# Facing an arginine-rich helix: a nanobody against a heavy-metal-associated domain

## The site and the starting binder

The target was a heavy-metal-associated domain-containing protein from a Bacteroidota bacterium, possibly one domain of a longer chain. The binder was a nanobody, a single antibody domain that reaches its target mainly through three loops, CDR1, CDR2 and CDR3.

The site poses a problem of charge. Its helical face is crowded with arginines, whose long side chains carry positive charge at the tip and a greasy stem behind it. A binder can answer the charge with acids, lie against the stems with nonpolar or aromatic groups, or do both. Beside the helix, a strand and its adjoining loops offer exposed backbone, which calls for polar partners.

These are computer predictions throughout: the structures were modelled, and the outcomes come from how a model rated each interface, not from a measurement.

Target sequence: MRAYIIAALFGGTGLWAQLDTIRVKSANIVCQTCRRTIIRGLSTQKGIRHVEVNVAQKTIQVVYRPDKTNPDRIRQAIARLGYDADEVPRDPAAFERLPACCKRPEAHEVGP

Starting binder sequence: QVQLQESGGGLVQAGGSLRLSCAASGQTSSIEDMGWFRQAPGKEREFVALIDLVDGITYYADSVQGRFTISRDNAETTVYLQMNSLKPEDTAVYYCAAADEDYGGNFRDARYWGQGTQVTVSS

The predicted pose of the binder on its target:
């Protein structure tokens, strides 16, 4: 108990990694399968600490270490999963490998 | 409660291969994801590989892409990590991890962890 308090006080600098957050719009997020794919594919990338996806708003929120990655790399990683990422278009080959519910947005049902 | 037991670690020369196994036991029916992390001395634990047990899709860290393959048995309670073209930089304790349906998808937050198995790659 005292050791961790002393380290936090005496360091003057914590062992805190600096974290930043980015919010990315992705128009082809249409279902919970999309959400699952994005979270698993991104959260395993170097420097990414947490990923949230809002299907209704079609947004991806990424908490990351700016010393390990950056917004451009994050957008490229999303595109490699088959999803548009702000101005970065999705990779067509990755998009074709997505489940059918992710490839036909006009016929897509929101929900389970 | 899920218990994970790693096996298959050891000493191998650079360029060689090893196959790690992770057997899950207990209440395994809700496990959605299984995979591997590794930690070298003085470094942060880093992601290695993940298999989604529902759809079979696999994910790899860039540093191991093309050299390592994660797979599962037909019962989907054991996963394997085939490690080829090993480098001294792959030396680490390898941890199996498993996540149930409640974990939100961020595999770093997996609930269940093995005790680790040492892999040492000599030059």
């Amino acid at each position: 108990m005292r050791a961790y308090i002393i380290a936090a006080l005496f360091g003057g600098t914590g062992l805190w990694a600096q974290l930043d957050t980015i919010r990315v719009k992705s128009a082809n997020i249409v279902c919970q399968t999309c959400r699952r794919t994005i979270i698993r594919g991104l959260s395993t990338q170097k420097g990414i600490r947490h990923v949230e996806v809002n299907v209704a708003q079609k947004t991806i929120q990424v908490v990351y270490r700016p010393d390990k990655t950056n917004p451009d790399r994050i957008r490229q990683a999303i595109a490699r999963l088959g999803y548009d990422a702000d101005e970065v278009p999705r990779d067509p080959a990755a998009f074709e490998r997505l489940p059918a519910c992710c490839k036909r947005p006009e016929a897509h049902e929101v929900g389970p | 409660q899920v218990q994970l037991q790693e096996s298959g670690g050891g000493l191998v020369q650079a360029g060689g291969s090893l196959r790690l196994s992770c057997a899950a036991s207990g209440q395994t029916s809700s496990i959605e994801d299984m995979g591997w992390f590794r930690q070298a001395p003085g470094k942060e634990r880093e992601f290695v590989a993940l298999i989604d047990l529902v759809d079979g899709i696999t994910y790899y860290a860039d540093s191991v892409q093309g050299r390592f393959t994660i797979s599962r048995d037909n019962a989907e309670t054991t996963v394997y990590l085939q490690m080829n073209s090993l480098k001294p930089e792959d030396t680490a304790v390898y941890y199996c991890a498993a996540a149930d349906e409640d974990y939100g998808g961020n595999f770093r937050d997996a609930r269940y962890w093995g005790q680790g198995t040492q892999v040492t790659v000599s030059s």

Residues are numbered sequentially along each chain, not by an antibody scheme.

On the target, Arg35, Arg36 and Arg40 lie in helices, Arg49, His50 and Val51 in a strand, and Arg65 and Lys68 in loops. In the starting model, the binder's Glu32, Asp33 and Asp52 all formed salt bridges with Arg40, and its framework Glu44 paired with Arg65. Phe47 packed against Thr44, and Tyr59 against Arg40 and Gly41. In CDR3, Asn106 reached the strand, while Arg108 sat uncomfortably near the like-charged Arg49. This binder was the first template.

## CDR3 at the strand, CDR1 at Arg40

The first design carried N106M. Asn106, in CDR3, lay against Ser43 and His50 of the target, and its side chain hydrogen-bonded to the backbone of Val51. The model said N106M would weaken the interface, so the template stayed. Met106 touched more residues, Ser43, Ile48, His50 and Val51, and the binder's Leu50 newly packed on Arg40. The hydrogen bond was gone, however, and methionine's nonpolar side chain could not replace it, which probably explains the loss.

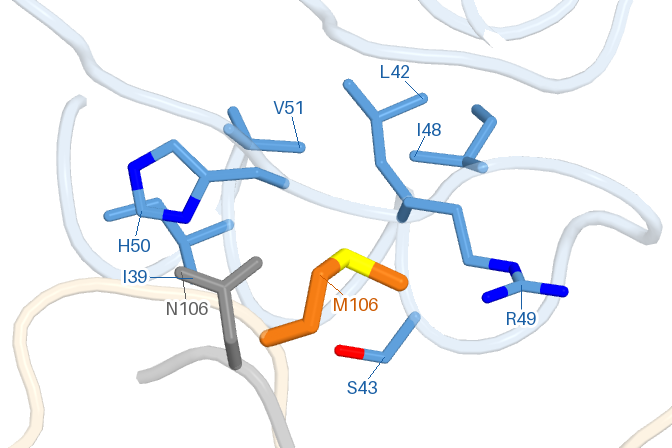
Close-up of N106M, with the old side chain in gray, the new one in orange and target residues including Ser43, Ile48, His50 and Val51 in blue. Here and below, any dashes link polar atoms that lie close in one sampled model; the text goes by what most predictions agree on, which may be fewer bonds.

The next design moved to CDR1 with E32Y, exchanging an acid that bridged to Arg40 for a neutral aromatic. With E32Y, the binder was predicted to bind about as tightly as before, and the template was kept. Tyr32 made no lasting contact of its own, but Leu50 again packed on Arg40. That contact may have offset the lost salt bridge.

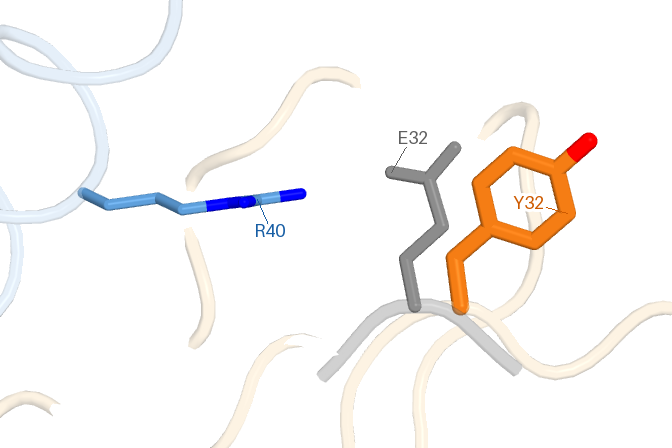
Close-up of E32Y beside the target's Arg40.

N106P returned to the asparagine that bonded to Val51's backbone. With this replacement, binding was presumably reduced, and by a large margin; the template did not change. The model could not place the variant reliably, so its contacts cannot be read. Proline has no polar side-chain group to renew the hydrogen bond, and its rigid ring may also have disturbed the loop.

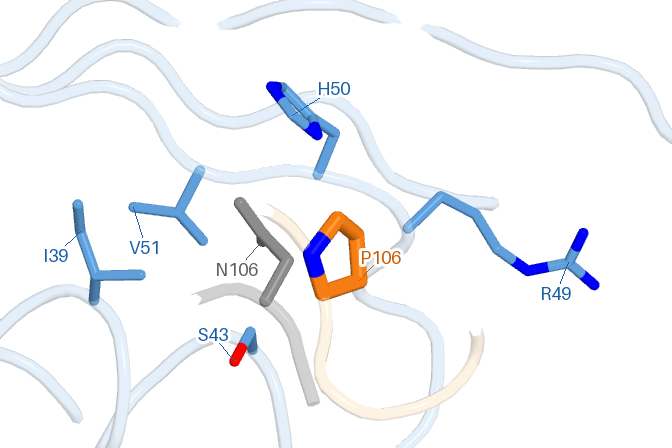
Close-up of N106P, laid onto the earlier design's pose, near target residues Ser43, His50 and Val51.

D109S changed another CDR3 residue, an aspartate that only grazed the target's His50. The variant's predicted binding fell far below the template's, which therefore remained in place. No trustworthy placement emerged. Serine is smaller and uncharged, so losing the acid may have mattered, though the slight original contact does not account for so large a drop.

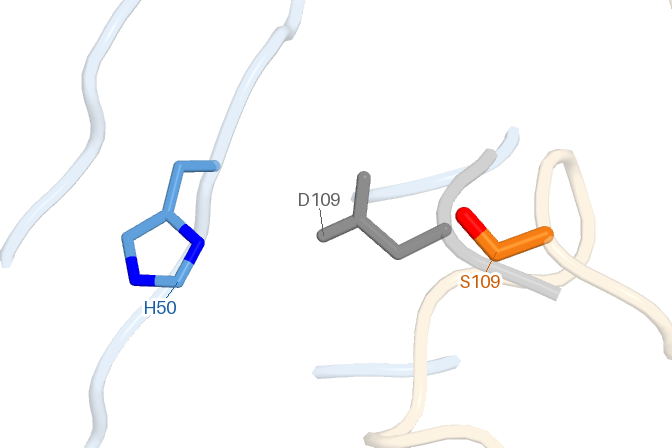
Close-up of D109S near the target's His50.

D33Q neutralized the second CDR1 acid, which formed a salt bridge with Arg40. Predicted affinity decreased relative to the template, and the aspartate was retained. The placement was too uncertain to give contacts. Glutamine is polar but uncharged, so it could not have restored the salt bridge, a likely reason for the decline.

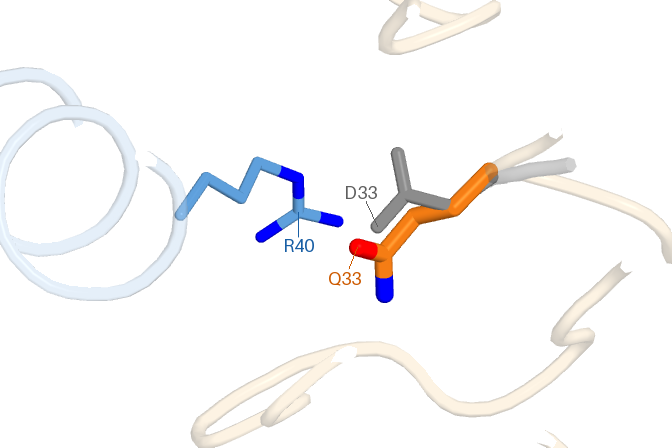
Close-up of D33Q beside the target's Arg40.

N106W put a large aromatic where Asn106 had met Ser43, His50 and the backbone of Val51. The predicted verdict was much reduced binding, and the template held. Again the model found no dependable arrangement. Tryptophan's bulk was probably too much for a position where a compact polar side chain had fitted.

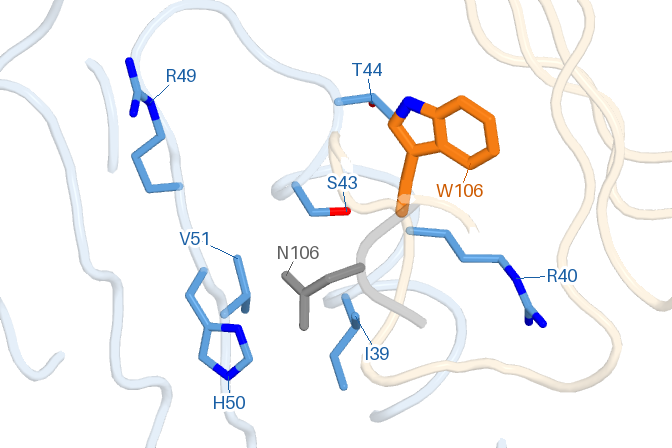
Close-up of N106W, laid onto the earlier design's pose, near target residues including Arg40, Ser43, His50 and Val51.

E32D kept the negative charge opposite Arg40 but shortened the side chain that carried it. The model said this replacement would weaken the interface, and Glu32 stayed in the template. The modelled pose was not firm enough to show what Asp32 touched. The shorter reach may have been at fault; since tyrosine had been tolerated here, charge alone does not describe this position.

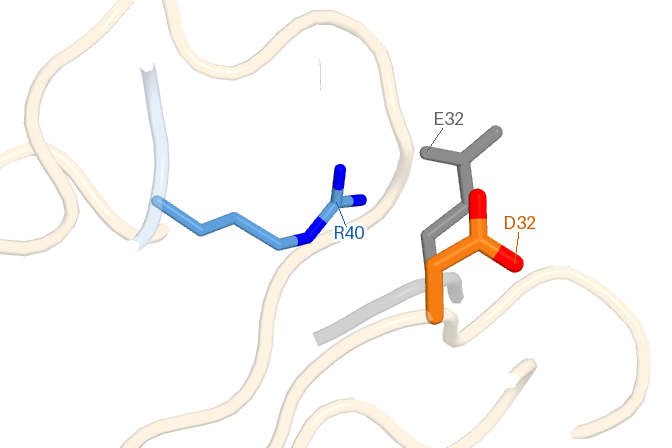
Close-up of E32D beside the target's Arg40.

## CDR2 along the helix

L53F enlarged a CDR2 side chain that had no lasting contact with the target. With L53F, the binder was predicted to hold the target more tightly, so this design became the new template. Phe53 did not touch the target either. The visible change was elsewhere: Glu32 gained a salt bridge with Arg36. How phenylalanine might have brought that about is not evident from the contacts.

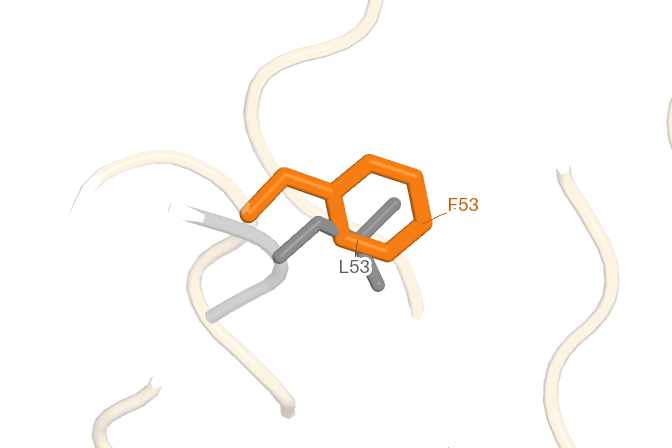
Close-up of L53F, with no target residue close enough to be drawn.

With Phe53 in place, Y59P removed a CDR2 aromatic that packed on Arg40 and Gly41. Binding was presumably reduced, and severely, so Tyr59 was kept. The model gave no reliable pose. Proline is much smaller and lacks an aromatic ring, so it probably could not cover the same surface.

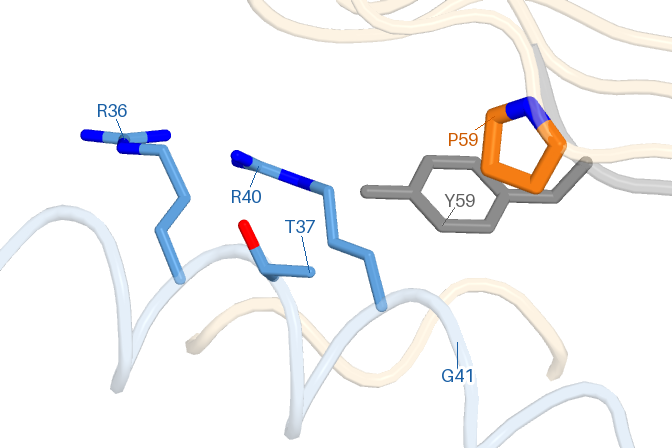
Close-up of Y59P near target residues Arg36, Thr37, Arg40 and Gly41.

V54E introduced an acid in CDR2 where Val54 had packed on Arg36. The variant's predicted binding was far poorer than the template's, and the valine remained. Glu54 did form a salt bridge, but with Lys68, and the binder sat on the target differently. One new charge pair evidently did not compensate for the altered pose, and the valine's nonpolar contact may have helped hold the original one.

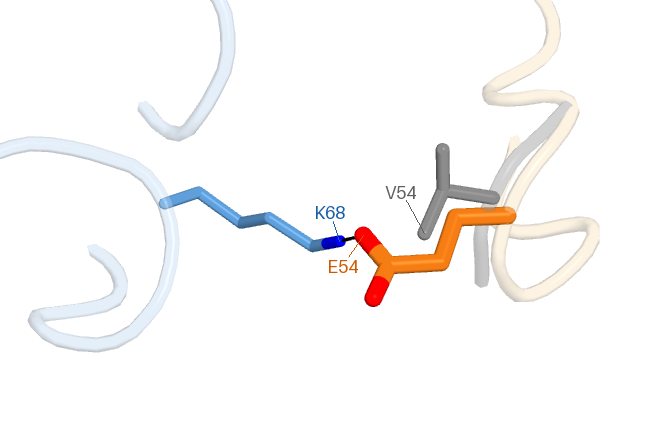
Close-up of V54E, with the old binder laid onto the new pose, near the target's Lys68.

## The CDR3 glycine and its surroundings

G105D gave a side chain to a CDR3 glycine that lightly brushed Ile39, Arg40 and Ser43. Predicted affinity decreased relative to the template, which was left unaltered. Asp105 formed a salt bridge with Arg35 and packed on Ile39, yet the binder's Arg108 lost its hydrogen bond to the backbone of Ile48. The added side chain may have gained its own contacts at the expense of its neighbor's.

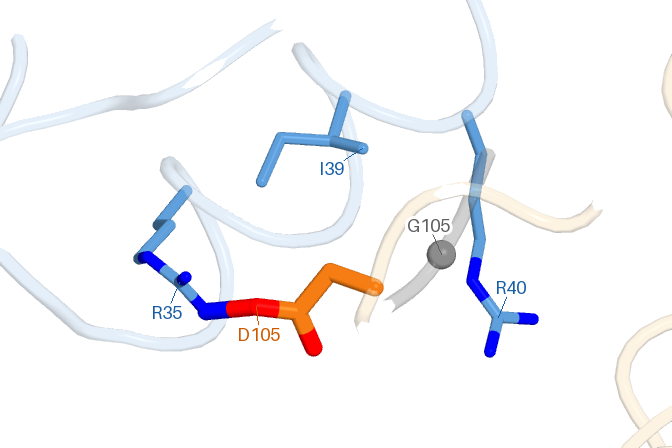
Close-up of G105D near target residues Arg35, Ile39 and Arg40.

G105R tried the opposite charge at the same glycine. The predicted verdict was reduced binding, and Gly105 was kept. The backbone of Arg105 hydrogen-bonded to Arg40, but Glu32 lost its salt bridge with that same target residue. A positive side chain beside an arginine-rich surface was probably unwelcome.

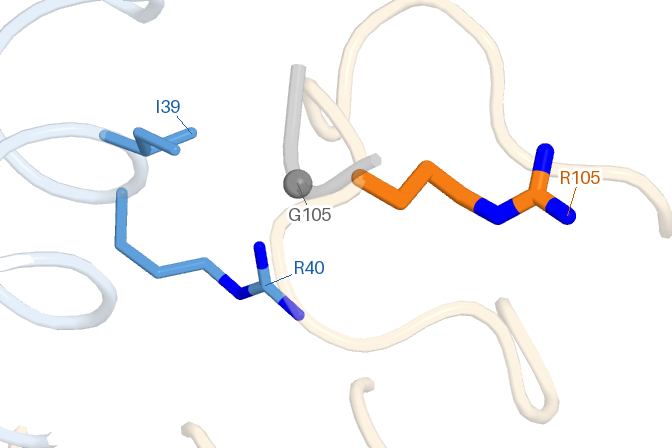
Close-up of G105R near target residues Ile39 and Arg40.

S29F placed a large aromatic in CDR1, where Ser29 had no lasting contact with the target. The model said the interface would be greatly weakened, and the serine stayed. No dependable pose was found. The original contacts do not explain the result; phenylalanine's added bulk may have disturbed the loop itself.

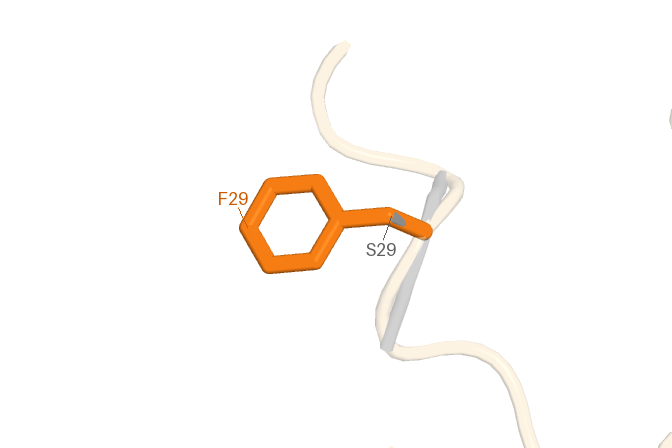
Close-up of S29F, laid onto the earlier design's pose, with no target residue close enough to be drawn.

D109E lengthened the CDR3 acid while preserving its charge. In the current template, Asp109 made no lasting contact. With D109E, the binder's predicted grip on the target tightened, and the template now carried both Phe53 and Glu109. The new side chain hydrogen-bonded to His50, probably because its extra length brought the acid within reach.

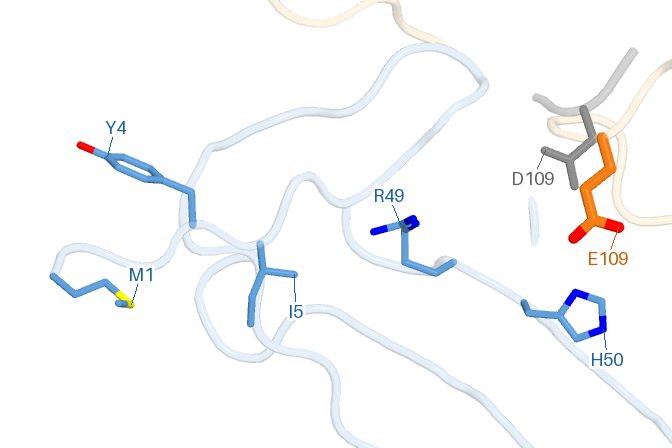
Close-up of D109E near target residues including Arg49 and His50.

On this updated template, G105Q gave the glycine a neutral polar side chain. Binding was presumably reduced by a wide margin, and Gly105 was retained. Gln105 only skimmed Ile39, and the light contacts with Arg40 and Ser43 disappeared. With acidic, basic and neutral side chains all predicted to do harm here, the added size may have been the shared problem.

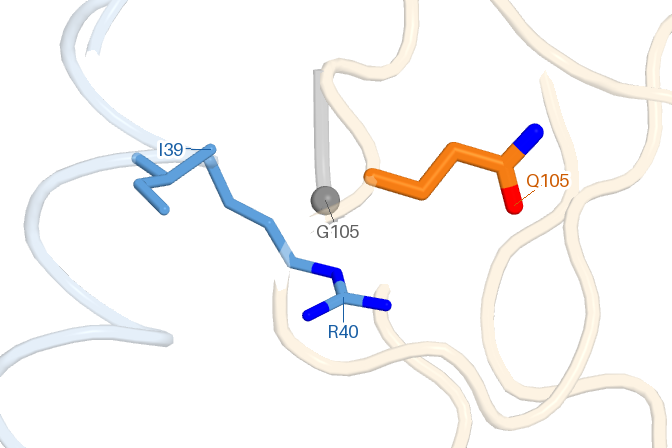
Close-up of G105Q near target residues Ile39 and Arg40.

A110I enlarged a small CDR3 residue that had no lasting target contact. The variant's predicted binding trailed far behind the template's, so the alanine stayed. The pose could not be trusted, and the earlier contacts offer no direct explanation. Isoleucine's greater bulk may have upset the packing around the loop.

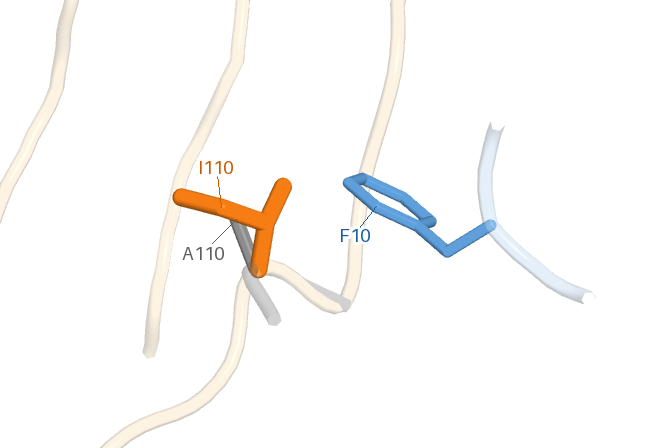
Close-up of A110I, laid onto the earlier design's pose, near the target's Phe10.

F107R replaced a CDR3 aromatic that grazed Ser43 and Thr44. Predicted affinity decreased sharply relative to the template, and Phe107 was kept. No reliable contacts could be assigned. Arginine exchanged a nonpolar group for a positive charge, probably a poor match for a target surface already rich in arginine.

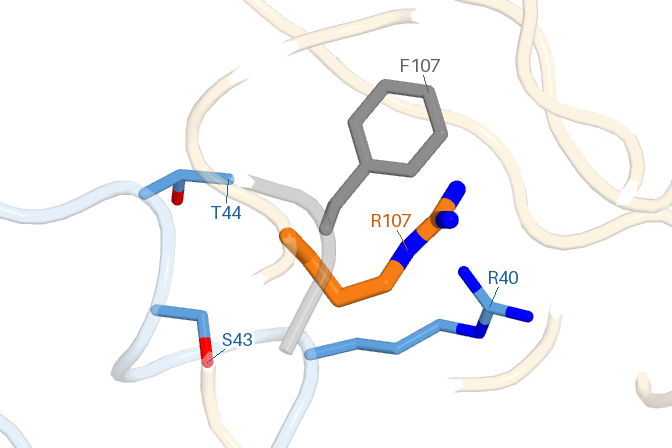
Close-up of F107R near target residues Arg40, Ser43 and Thr44.

## CDR2 at Arg36, CDR3 at Arg40

D55L exchanged a CDR2 acid for a nonpolar side chain. Asp55 had only skimmed Arg36, without forming a salt bridge. The predicted verdict was greatly improved binding, and Leu55 joined Phe53 and Glu109 in the template. Leu55 packed on Thr33 and Arg36. Its nonpolar side chain probably suited Arg36's greasy stem better than the unpaired acid had.

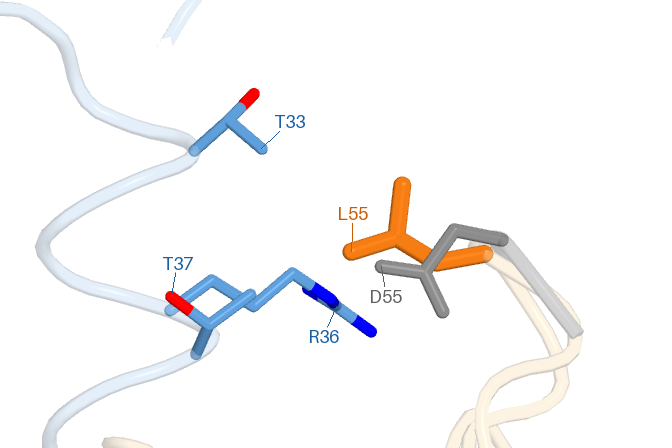
Close-up of D55L near target residues Thr33, Arg36 and Thr37.

Y103E put an acid in CDR3 where Tyr103 had lightly touched Arg40. The model said the interface would be left about as strong as before, and Tyr103 stayed. Glu103 made no lasting contact, and Asn106 no longer packed on Ser43. The extra negative charge evidently found no firm partner, although the predicted cost was negligible.

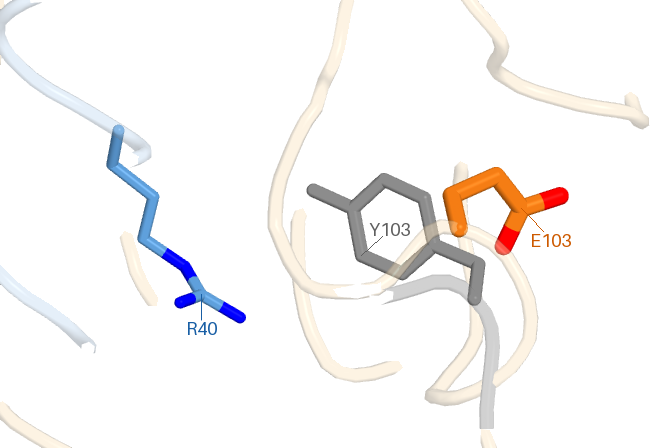
Close-up of Y103E beside the target's Arg40.

## The completed binder

The best design overall was the template carrying L53F, D109E and D55L. Its predicted binding was far better than the starting binder's, through an interface modelled with confidence.

Final binder sequence: QVQLQESGGGLVQAGGSLRLSCAASGQTSSIEDMGWFRQAPGKEREFVALIDFVLGITYYADSVQGRFTISRDNAETTVYLQMNSLKPEDTAVYYCAAADEDYGGNFREARYWGQGTQVTVSS

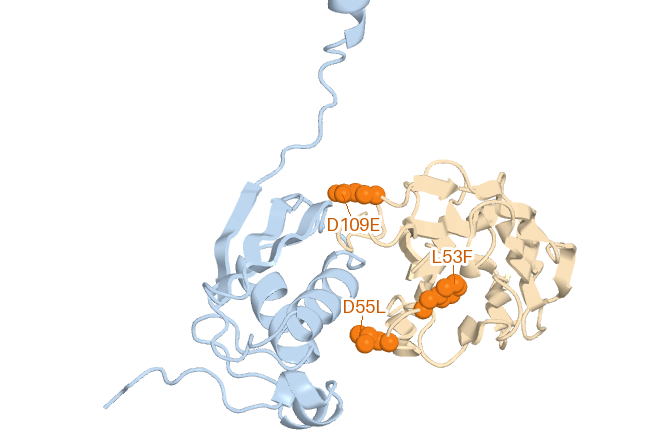
The whole final complex, with the target in pale blue, the binder in pale orange and the side chains that differ from the start shown as orange spheres.

## What this target wants from a binder

The predictions favor acids around Arg36 and Arg40. In the final model, Glu32 and Asp52 bridged to both arginines and Asp33 to Arg40. Asp33 is best left charged, since glutamine was predicted to weaken binding. Position 32 is subtler: tyrosine was tolerated but aspartate was not. Asp52 was never varied, so its importance rests on its contacts alone, as does that of Glu44, which paired with Arg65.

Charge needs nonpolar company. Val54 and Leu55 packed on Arg36, Leu50 on Arg40, and Tyr59 on Arg40 and Gly41. The predictions favor a nonpolar residue over an acid at both 54 and 55, and an aromatic over proline at 59. Phenylalanine at 53 was also favored, for reasons the contacts leave open.

At the strand, Asn106 deserves protection: methionine, proline and tryptophan all lowered predicted binding. Its side chain bonded to Val51's backbone, while Arg108 bonded to the backbones of Ser43, Thr44, Gln45 and Ile48. At 109, an acid long enough to meet His50 was preferred; serine fared badly.

What to avoid, by these predictions, is side chains at Gly105, added bulk at Ser29 or Ala110, and arginine at Phe107. The broader lesson is to pair the arginines' charged tips with well-placed acids, cover their stems with nonpolar groups, and judge each new contact by what it costs the rest of the interface.